User: A tryptophan on a strand, next to a helical surface rich in leucine and charged residues, marks this site on a Dabb family protein from Aliagarivorans. How does a nanobody engage it?

Target: MTPQAPPRIRHVLFIRFKPEVEFDQIVAVMLEFLELRRRIAGIEAVEWGSNNSPEGLDKGYTHVVEVTFIDEQARDAYLPHPEHECFKTLFVPLLDDIIVMDFNLPS

Starting nanobody: QVQLQESGGGLVQPGGSLRLSCAASGSISSAIMLGWYRQAPGKQRELVAAILSGTQTEYADSVKGRFTISRDNAKNTVYLQMNSLKPEDTAVYYCTAKPSSSSDDYWGQGTQVTVSS

Co-folded model of the target and the binder:
Amino acid sequence: MTPQAPPRIRHVLFIRFKPEVEFDQIVAVMLEFLELRRRIAGIEAVEWGSNNSPEGLDKGYTHVVEVTFIDEQARDAYLPHPEHECFKTLFVPLLDDIIVMDFNLPS
Amino acid sequence: QVQLQESGGGLVQPGGSLRLSCAASGSISSAIMLGWYRQAPGKQRELVAAILSGTQTEYADSVKGRFTISRDNAKNTVYLQMNSLKPEDTAVYYCTAKPSSSSDDYWGQGTQVTVSS
Repeated sequence: MTPQAPPRIRHVLFIRFKPEVEFDQIVAVMLEFLELRRRIAGIEAVEWGSNNSPEGLDKGYTHVVEVTFIDEQARDAYLPHPEHECFKTLFVPLLDDIIVMDFNLPS
Repeated sequence: QVQLQESGGGLVQPGGSLRLSCAASGSISSAIMLGWYRQAPGKQRELVAAILSGTQTEYADSVKGRFTISRDNAKNTVYLQMNSLKPEDTAVYYCTAKPSSSSDDYWGQGTQVTVSS
């Protein structure tokens, strides 16, 4: 076994949508988020879900998106990518707030 | 072109169940979204359930735990199992499919669901 592969990157978004944003708008933008995998190289997975934590510690964030990149270079190319910029014009106006955290996945 | 036809609506008492079916005239196995919308009299059409990019299911808060969307690719059919029905669920239910990101959505003609005591 060779440990030469660079670590994958997990890019995590915790999302609070504006109160006027409806369920169908959320589904529509999440579908576009999932499609980025087909449009941008180096995305291994895009996964999302509605928050169902019962502990009262979510601070009002309602949705989570996880993007897994094959390596750091893929994540760095994604951030300024034209398709990502185009997606943001649909996504950002729906947001009340967002937290983004990135980390290396263990090998 | 894909044509969608809903069936299974009807009159049911509160607390009852119905299963809606949506038959497609062509393959829906590669559709990026399959969904059920509903429209009550005097209200805007609203999405109630969707299957995204294969297998991920999402539900409006008003129906979570009561409705289940599913599909049978061999029969080119989408289903909506509706349990614990309430009068507020009374609406025309429409099936929709989005075959790809560049395609127009397809819509069925709708099926009436009426929940009344």

Expert: All structures and binding changes here are computational predictions, not observations. Numbering runs sequentially along each chain, not by an antibody scheme.

The nanobody's Leu52, Gln56 and Glu58 in CDR2 meet that tryptophan, target Trp48. Ile32 and Met33 in CDR1 touch target Leu31, while framework Leu47 and Ala60 lie against target Phe23. Each mutant is compared with the parent sequence, the best nanobody so far.

User: Should I prioritize Ser100→Tyr?

Expert: No particular reason; predicted binding is about unchanged, so the parent sequence stays. Neither side chain at this CDR3 position makes steady contact with the target.

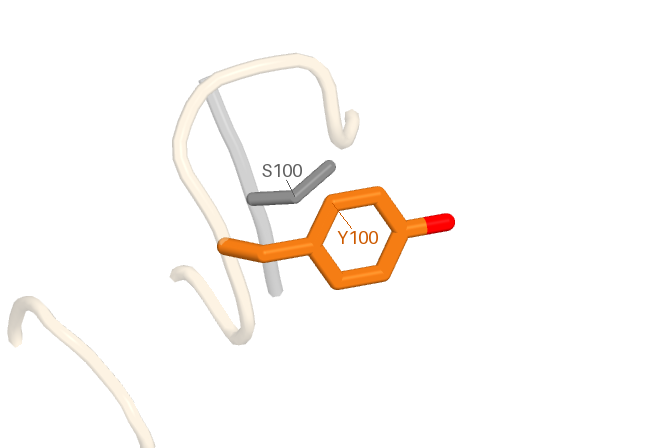
Ser100→Tyr, with the old side chain gray and the new orange; target residues, blue in close-ups, are too distant to appear. The close-ups each come from a single predicted structure, whose polar contacts are dashed; the text follows the consensus of the predictions, so the two can differ.

User: True or false: Leu52→Ile costs some binding.

Expert: False; the predicted gain is large, and Ile52 enters the parent sequence. Both isomers contact target Val27 and Trp48. Isoleucine's earlier branch may fit this hydrophobic surface better, though the contacts alone do not explain it.

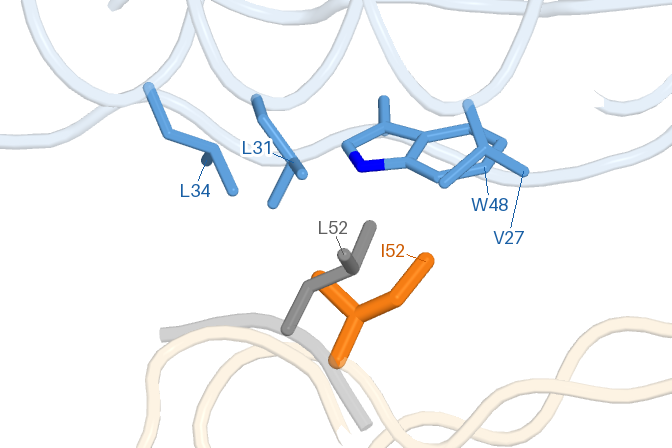
Leu52→Ile beside target Val27, Leu31, Leu34 and Trp48.

User: Does Met33→Phe + Ser53→Glu weaken or strengthen the association?

Expert: It strengthens it in the model, and both are kept. Phe33 retains methionine's contacts with target Val27 and Leu31. In CDR2, Ser53 only grazes target Leu34, whereas Glu53 rests on it and forms a salt bridge with target Arg37, despite the like charge of target Glu35 nearby. Framework Tyr37 also gains contact with target Asp24. The bridge plausibly helps, but neither substitution is tested alone.

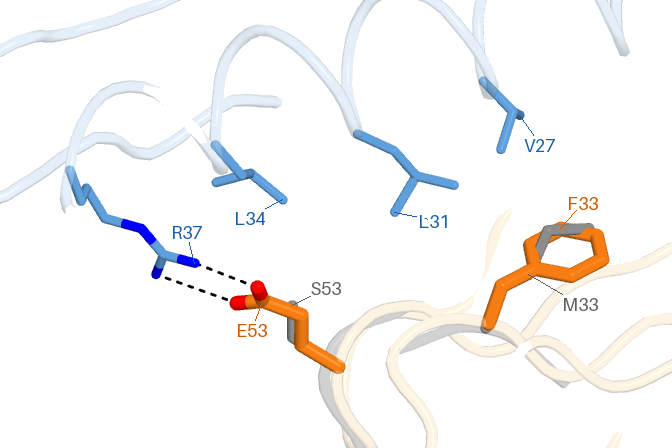
Met33→Phe + Ser53→Glu with target Val27, Leu31, Leu34 and Arg37.

User: Is Glu53→Asp + Tyr59→Phe an improvement?

Expert: No, a predicted regression. Asp53 keeps the target Leu34 contact and Arg37 bridge, and avoids Glu35. CDR2 position 59 only brushes target Phe23 with either ring. These contacts leave the decline unexplained.

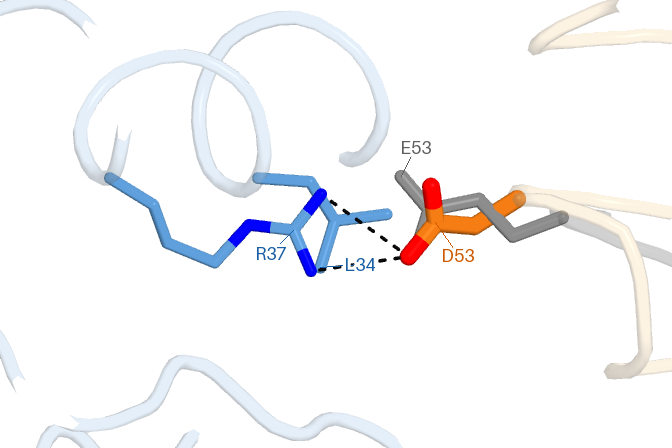
Glu53→Asp beside target Leu34 and Arg37.

User: Should I prioritize Ile32→Leu + Tyr59→Gly?

Expert: No; predicted binding falls sharply. Leu32 sits more firmly on target Leu31, but the binder's Tyr37 and Leu47 lose target Asp24, and Gln56 loses its hydrogen bond to the target Trp48 backbone. Position 59 remains marginal to the interface, so glycine might act by loosening CDR2, though either substitution could be responsible.

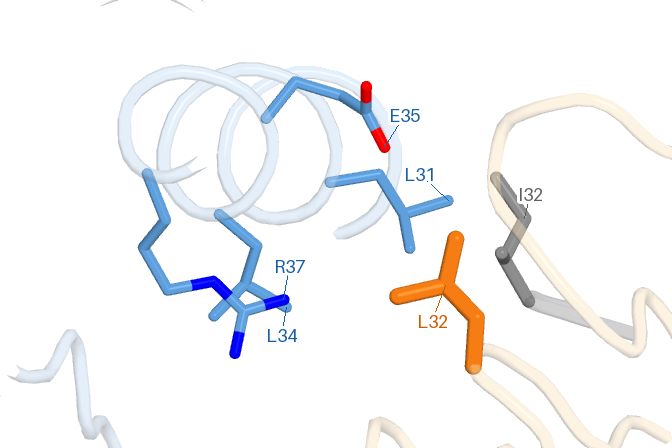
Ile32→Leu near target Leu31, Leu34, Glu35 and Arg37.

User: True or false: Phe33→Tyr + Ser101→Gly costs some binding.

Expert: True, much is lost in the prediction. Tyr33 still meets target Val27 and Leu31, but brings a hydroxyl to a nonpolar patch. In CDR3, Gly101 gives up serine's hydrogen bonds to target Glu35 and Arg38. The binder's Ile52 also slips off Val27.

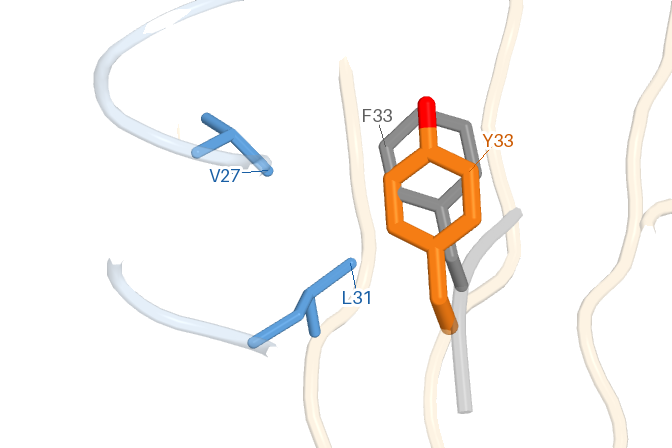
Phe33→Tyr against target Val27 and Leu31.

User: Does Phe33→Leu + Gln56→His weaken or strengthen the association?

Expert: It is predicted to strengthen it, and both join the parent sequence. Leu33 covers target Val27 and Leu31 with less bulk. His56, like glutamine, lies against target Trp48 and hydrogen-bonds to its backbone. The binder's Glu58 gains a bond to the target Ser50 backbone, and Glu53 is no longer close to target Glu35. The pair may seat the loops better, with credit impossible to divide.

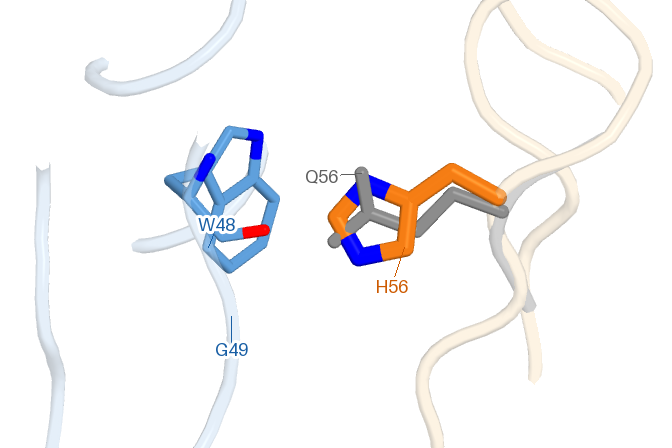
Gln56→His beside target Trp48 and Gly49.

User: Is Ser101→Gly alone an improvement?

Expert: No, modelled binding declines. Serine touches and hydrogen-bonds to target Glu35, which glycine scarcely reaches. The binder's Ile52 picks up target Leu31, apparently too little to make up for the missing side chain.

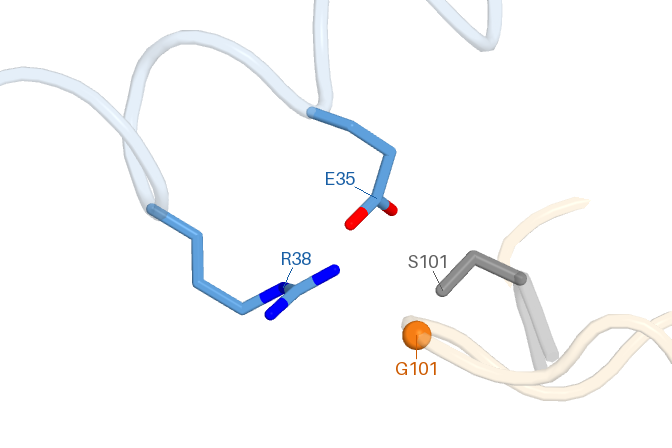
Ser101→Gly near target Glu35 and Arg38.

User: Should I prioritize Glu53→Asp + Ser101→Ala?

Expert: No; expected binding falls. Asp53 retains target Leu34 and Arg37. Ala101 contacts target Leu31 and Glu35, and the binder's Lys98 also reaches Leu31, but serine's hydrogen bond is gone. That fits a useful hydroxyl at 101, although the shorter Asp53 may contribute.

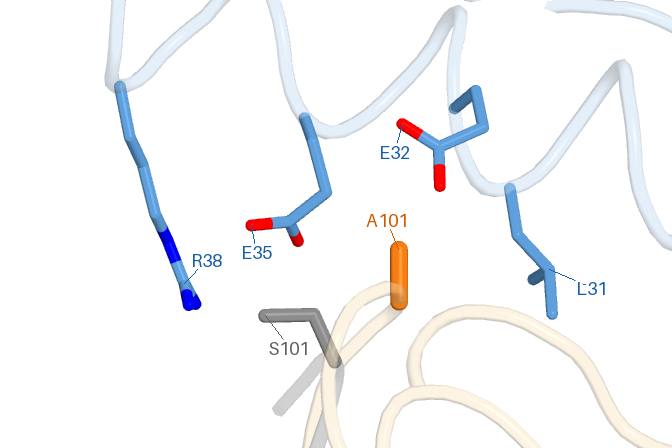
Ser101→Ala among target Leu31, Glu32, Glu35 and Arg38.

User: True or false: Glu58→Val costs some binding.

Expert: True, according to the model. Valine preserves contact with target Phe23 and Trp48 but cannot replace glutamate's hydrogen bonds to the side chain and backbone of target Ser50, the likely cost. The binder's Glu53 gains a bridge to target Arg38 while leaving Leu34.

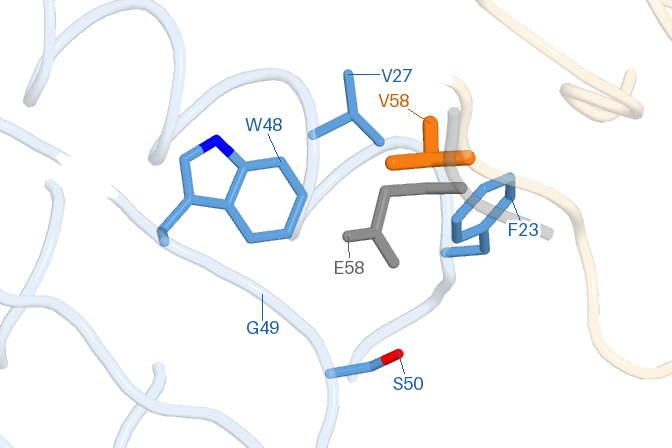
Glu58→Val with target Phe23, Trp48 and Ser50.

User: Does His56→Tyr + Glu58→Tyr weaken or strengthen the association?

Expert: It greatly weakens it in the prediction. No reliable binding arrangement emerges, so the new contacts are unknown. Two large rings may crowd the strand where histidine and glutamate bond to target Trp48 and Ser50.

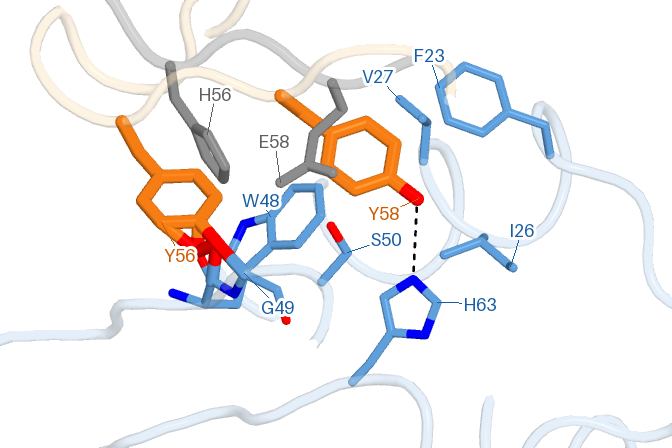
His56→Tyr + Glu58→Tyr near target Phe23, Trp48 and Ser50.

User: Is Glu58→Phe + Tyr59→Met an improvement?

Expert: No, a large predicted regression, again with an uncertain placement of the nanobody. Phenylalanine has no polar group for target Ser50, a plausible cause, though losing Tyr59 could also matter despite its faint contact with target Phe23.

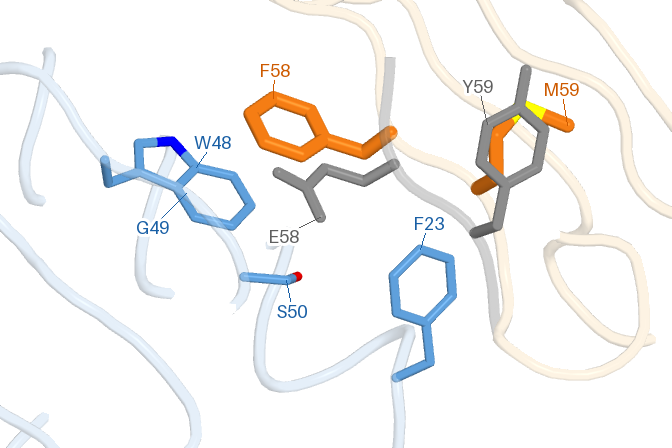
Glu58→Phe + Tyr59→Met near target Phe23, Trp48 and Ser50.

User: Should I prioritize Ala31→Met?

Expert: No particular reason; computed binding is much the same, and Ala31 stays. This CDR1 position has no lasting target contact, even with the longer side chain.

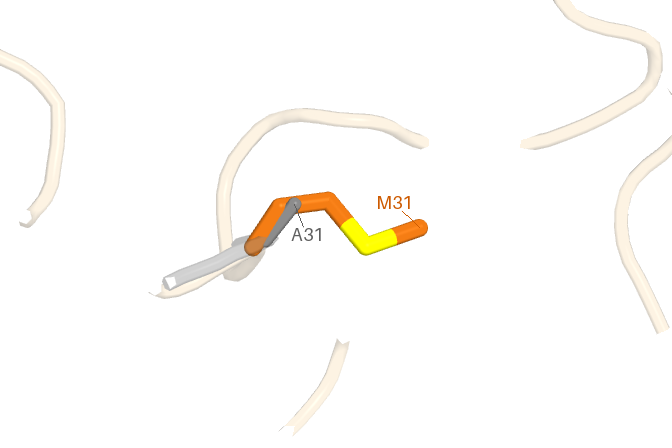
Ala31→Met, with no target residue near enough to show.

User: True or false: Glu53→Ile + His56→Thr costs some binding.

Expert: True, with a large predicted loss. Ile53 drops the salt bridge to target Arg37 and hardly touches Leu34. Thr56 loses the backbone hydrogen bond and only skims target Trp48 and Gly49. Both branched side chains seem too short for these contacts.

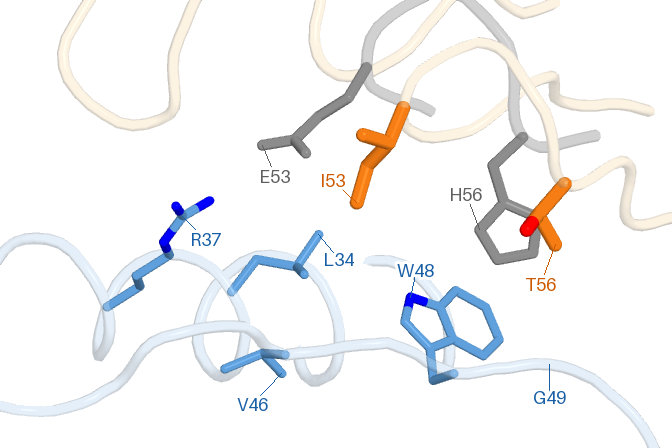
Glu53→Ile + His56→Thr near target Leu34, Arg37, Trp48 and Gly49.

User: Does Glu53→Val + His56→Met weaken or strengthen the association?

Expert: It weakens it greatly in the model. Val53 and Met56 keep contact with target Leu34 and Trp48, but the Arg37 bridge and Trp48 backbone bond vanish, as does the bond from the binder's Glu58 to the target Ser50 backbone. Nonpolar contact alone appears insufficient for this pair.

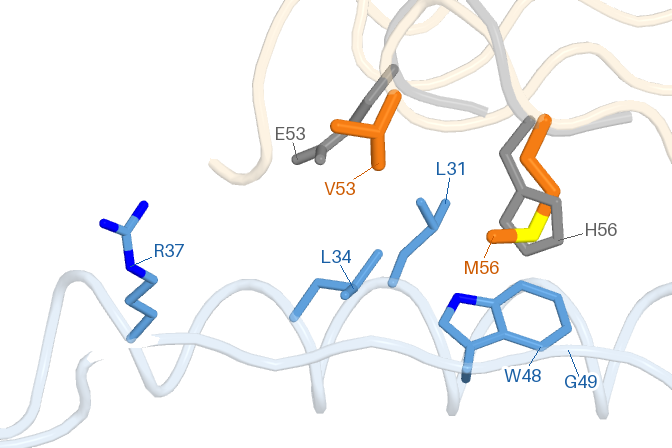
Glu53→Val + His56→Met near target Leu34, Arg37 and Trp48.

User: Is Leu33→Asp + Glu58→Asp an improvement?

Expert: No, a steep predicted regression, with no trustworthy structure of the complex. Asp33 would put a charge against hydrophobic target Val27 and Leu31, and Asp58 may fall short of target Ser50. Either could account for it.

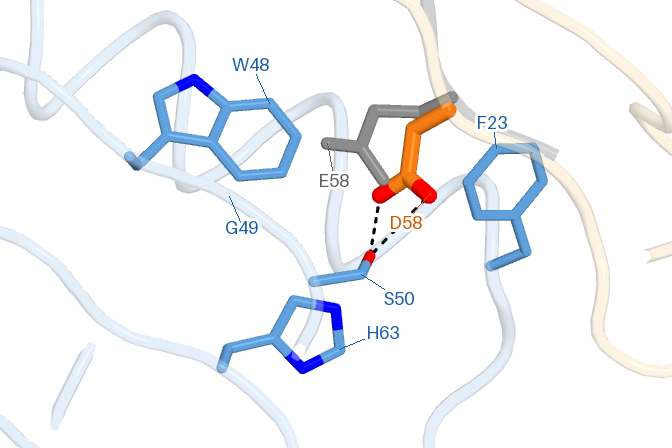
Glu58→Asp near target Phe23, Trp48 and Ser50.

User: Should I prioritize Glu58→Leu?

Expert: No; predicted binding drops sharply. Leucine keeps target Phe23 and Trp48, and the binder's Ile52 gains target Leu31, but the bonds to target Ser50 disappear. As with valine, hydrophobic contact seems unable to replace them. Why leucine fares worse is unclear from the contacts.

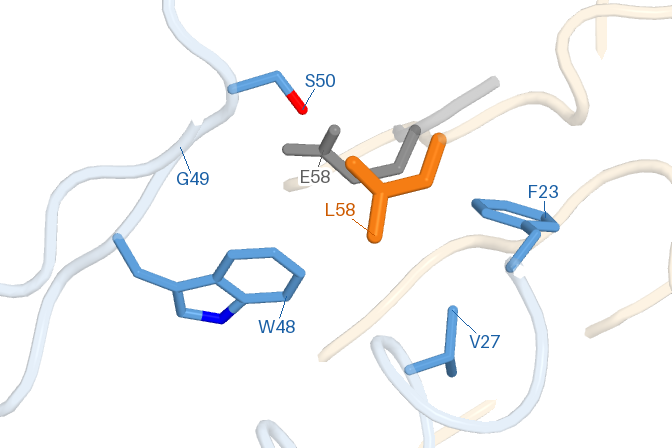
Glu58→Leu with target Phe23, Trp48 and Ser50.

User: Which design is best overall?

Expert: The one carrying Met33→Leu + Leu52→Ile + Ser53→Glu + Gln56→His. It is predicted to bind far better than the starting nanobody, and its interface is modelled with confidence.

Final nanobody: QVQLQESGGGLVQPGGSLRLSCAASGSISSAILLGWYRQAPGKQRELVAAIIEGTHTEYADSVKGRFTISRDNAKNTVYLQMNSLKPEDTAVYYCTAKPSSSSDDYWGQGTQVTVSS

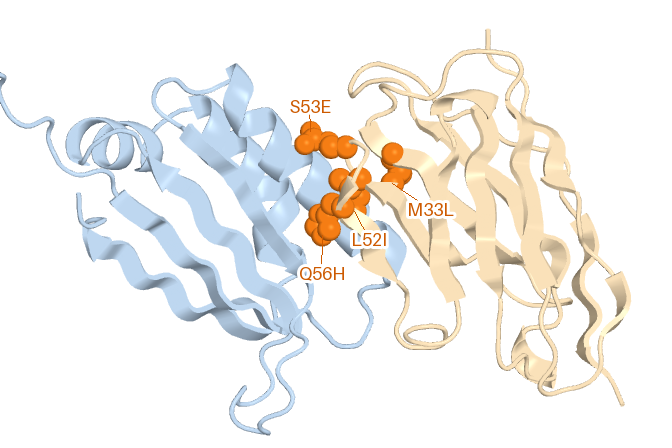
The final complex, with the target pale blue, the nanobody pale orange and side chains that differ from the start as orange spheres.

User: What does this target want from a binder?

Expert: The predictions favor hydrophobic contact supported by well-placed polar bonds. On the nonpolar side, they favor Ile52 against target Trp48 and Leu33 on target Val27 and Leu31. Framework Tyr37, Leu47 and Ala60, all unvaried, cover the region of target Phe23 and Asp24.

On the polar side, they favor Glu58 bonding to target Ser50, His56 to the target Trp48 backbone, Glu53 pairing with target Arg37, and Ser101 offering a hydroxyl to target Glu35. Single substitutions support positions 52, 58 and 101, while the evidence for 33, 53 and 56 comes from pairs.

They disfavor trading those polar side chains for hydrophobic ones or removing the serine's hydroxyl. Less certainly, they disfavor shortening either glutamate, adding polarity at 33 or replacing Tyr59. Larger side chains at 31 and 100, which lack steady target contact, bring no predicted benefit.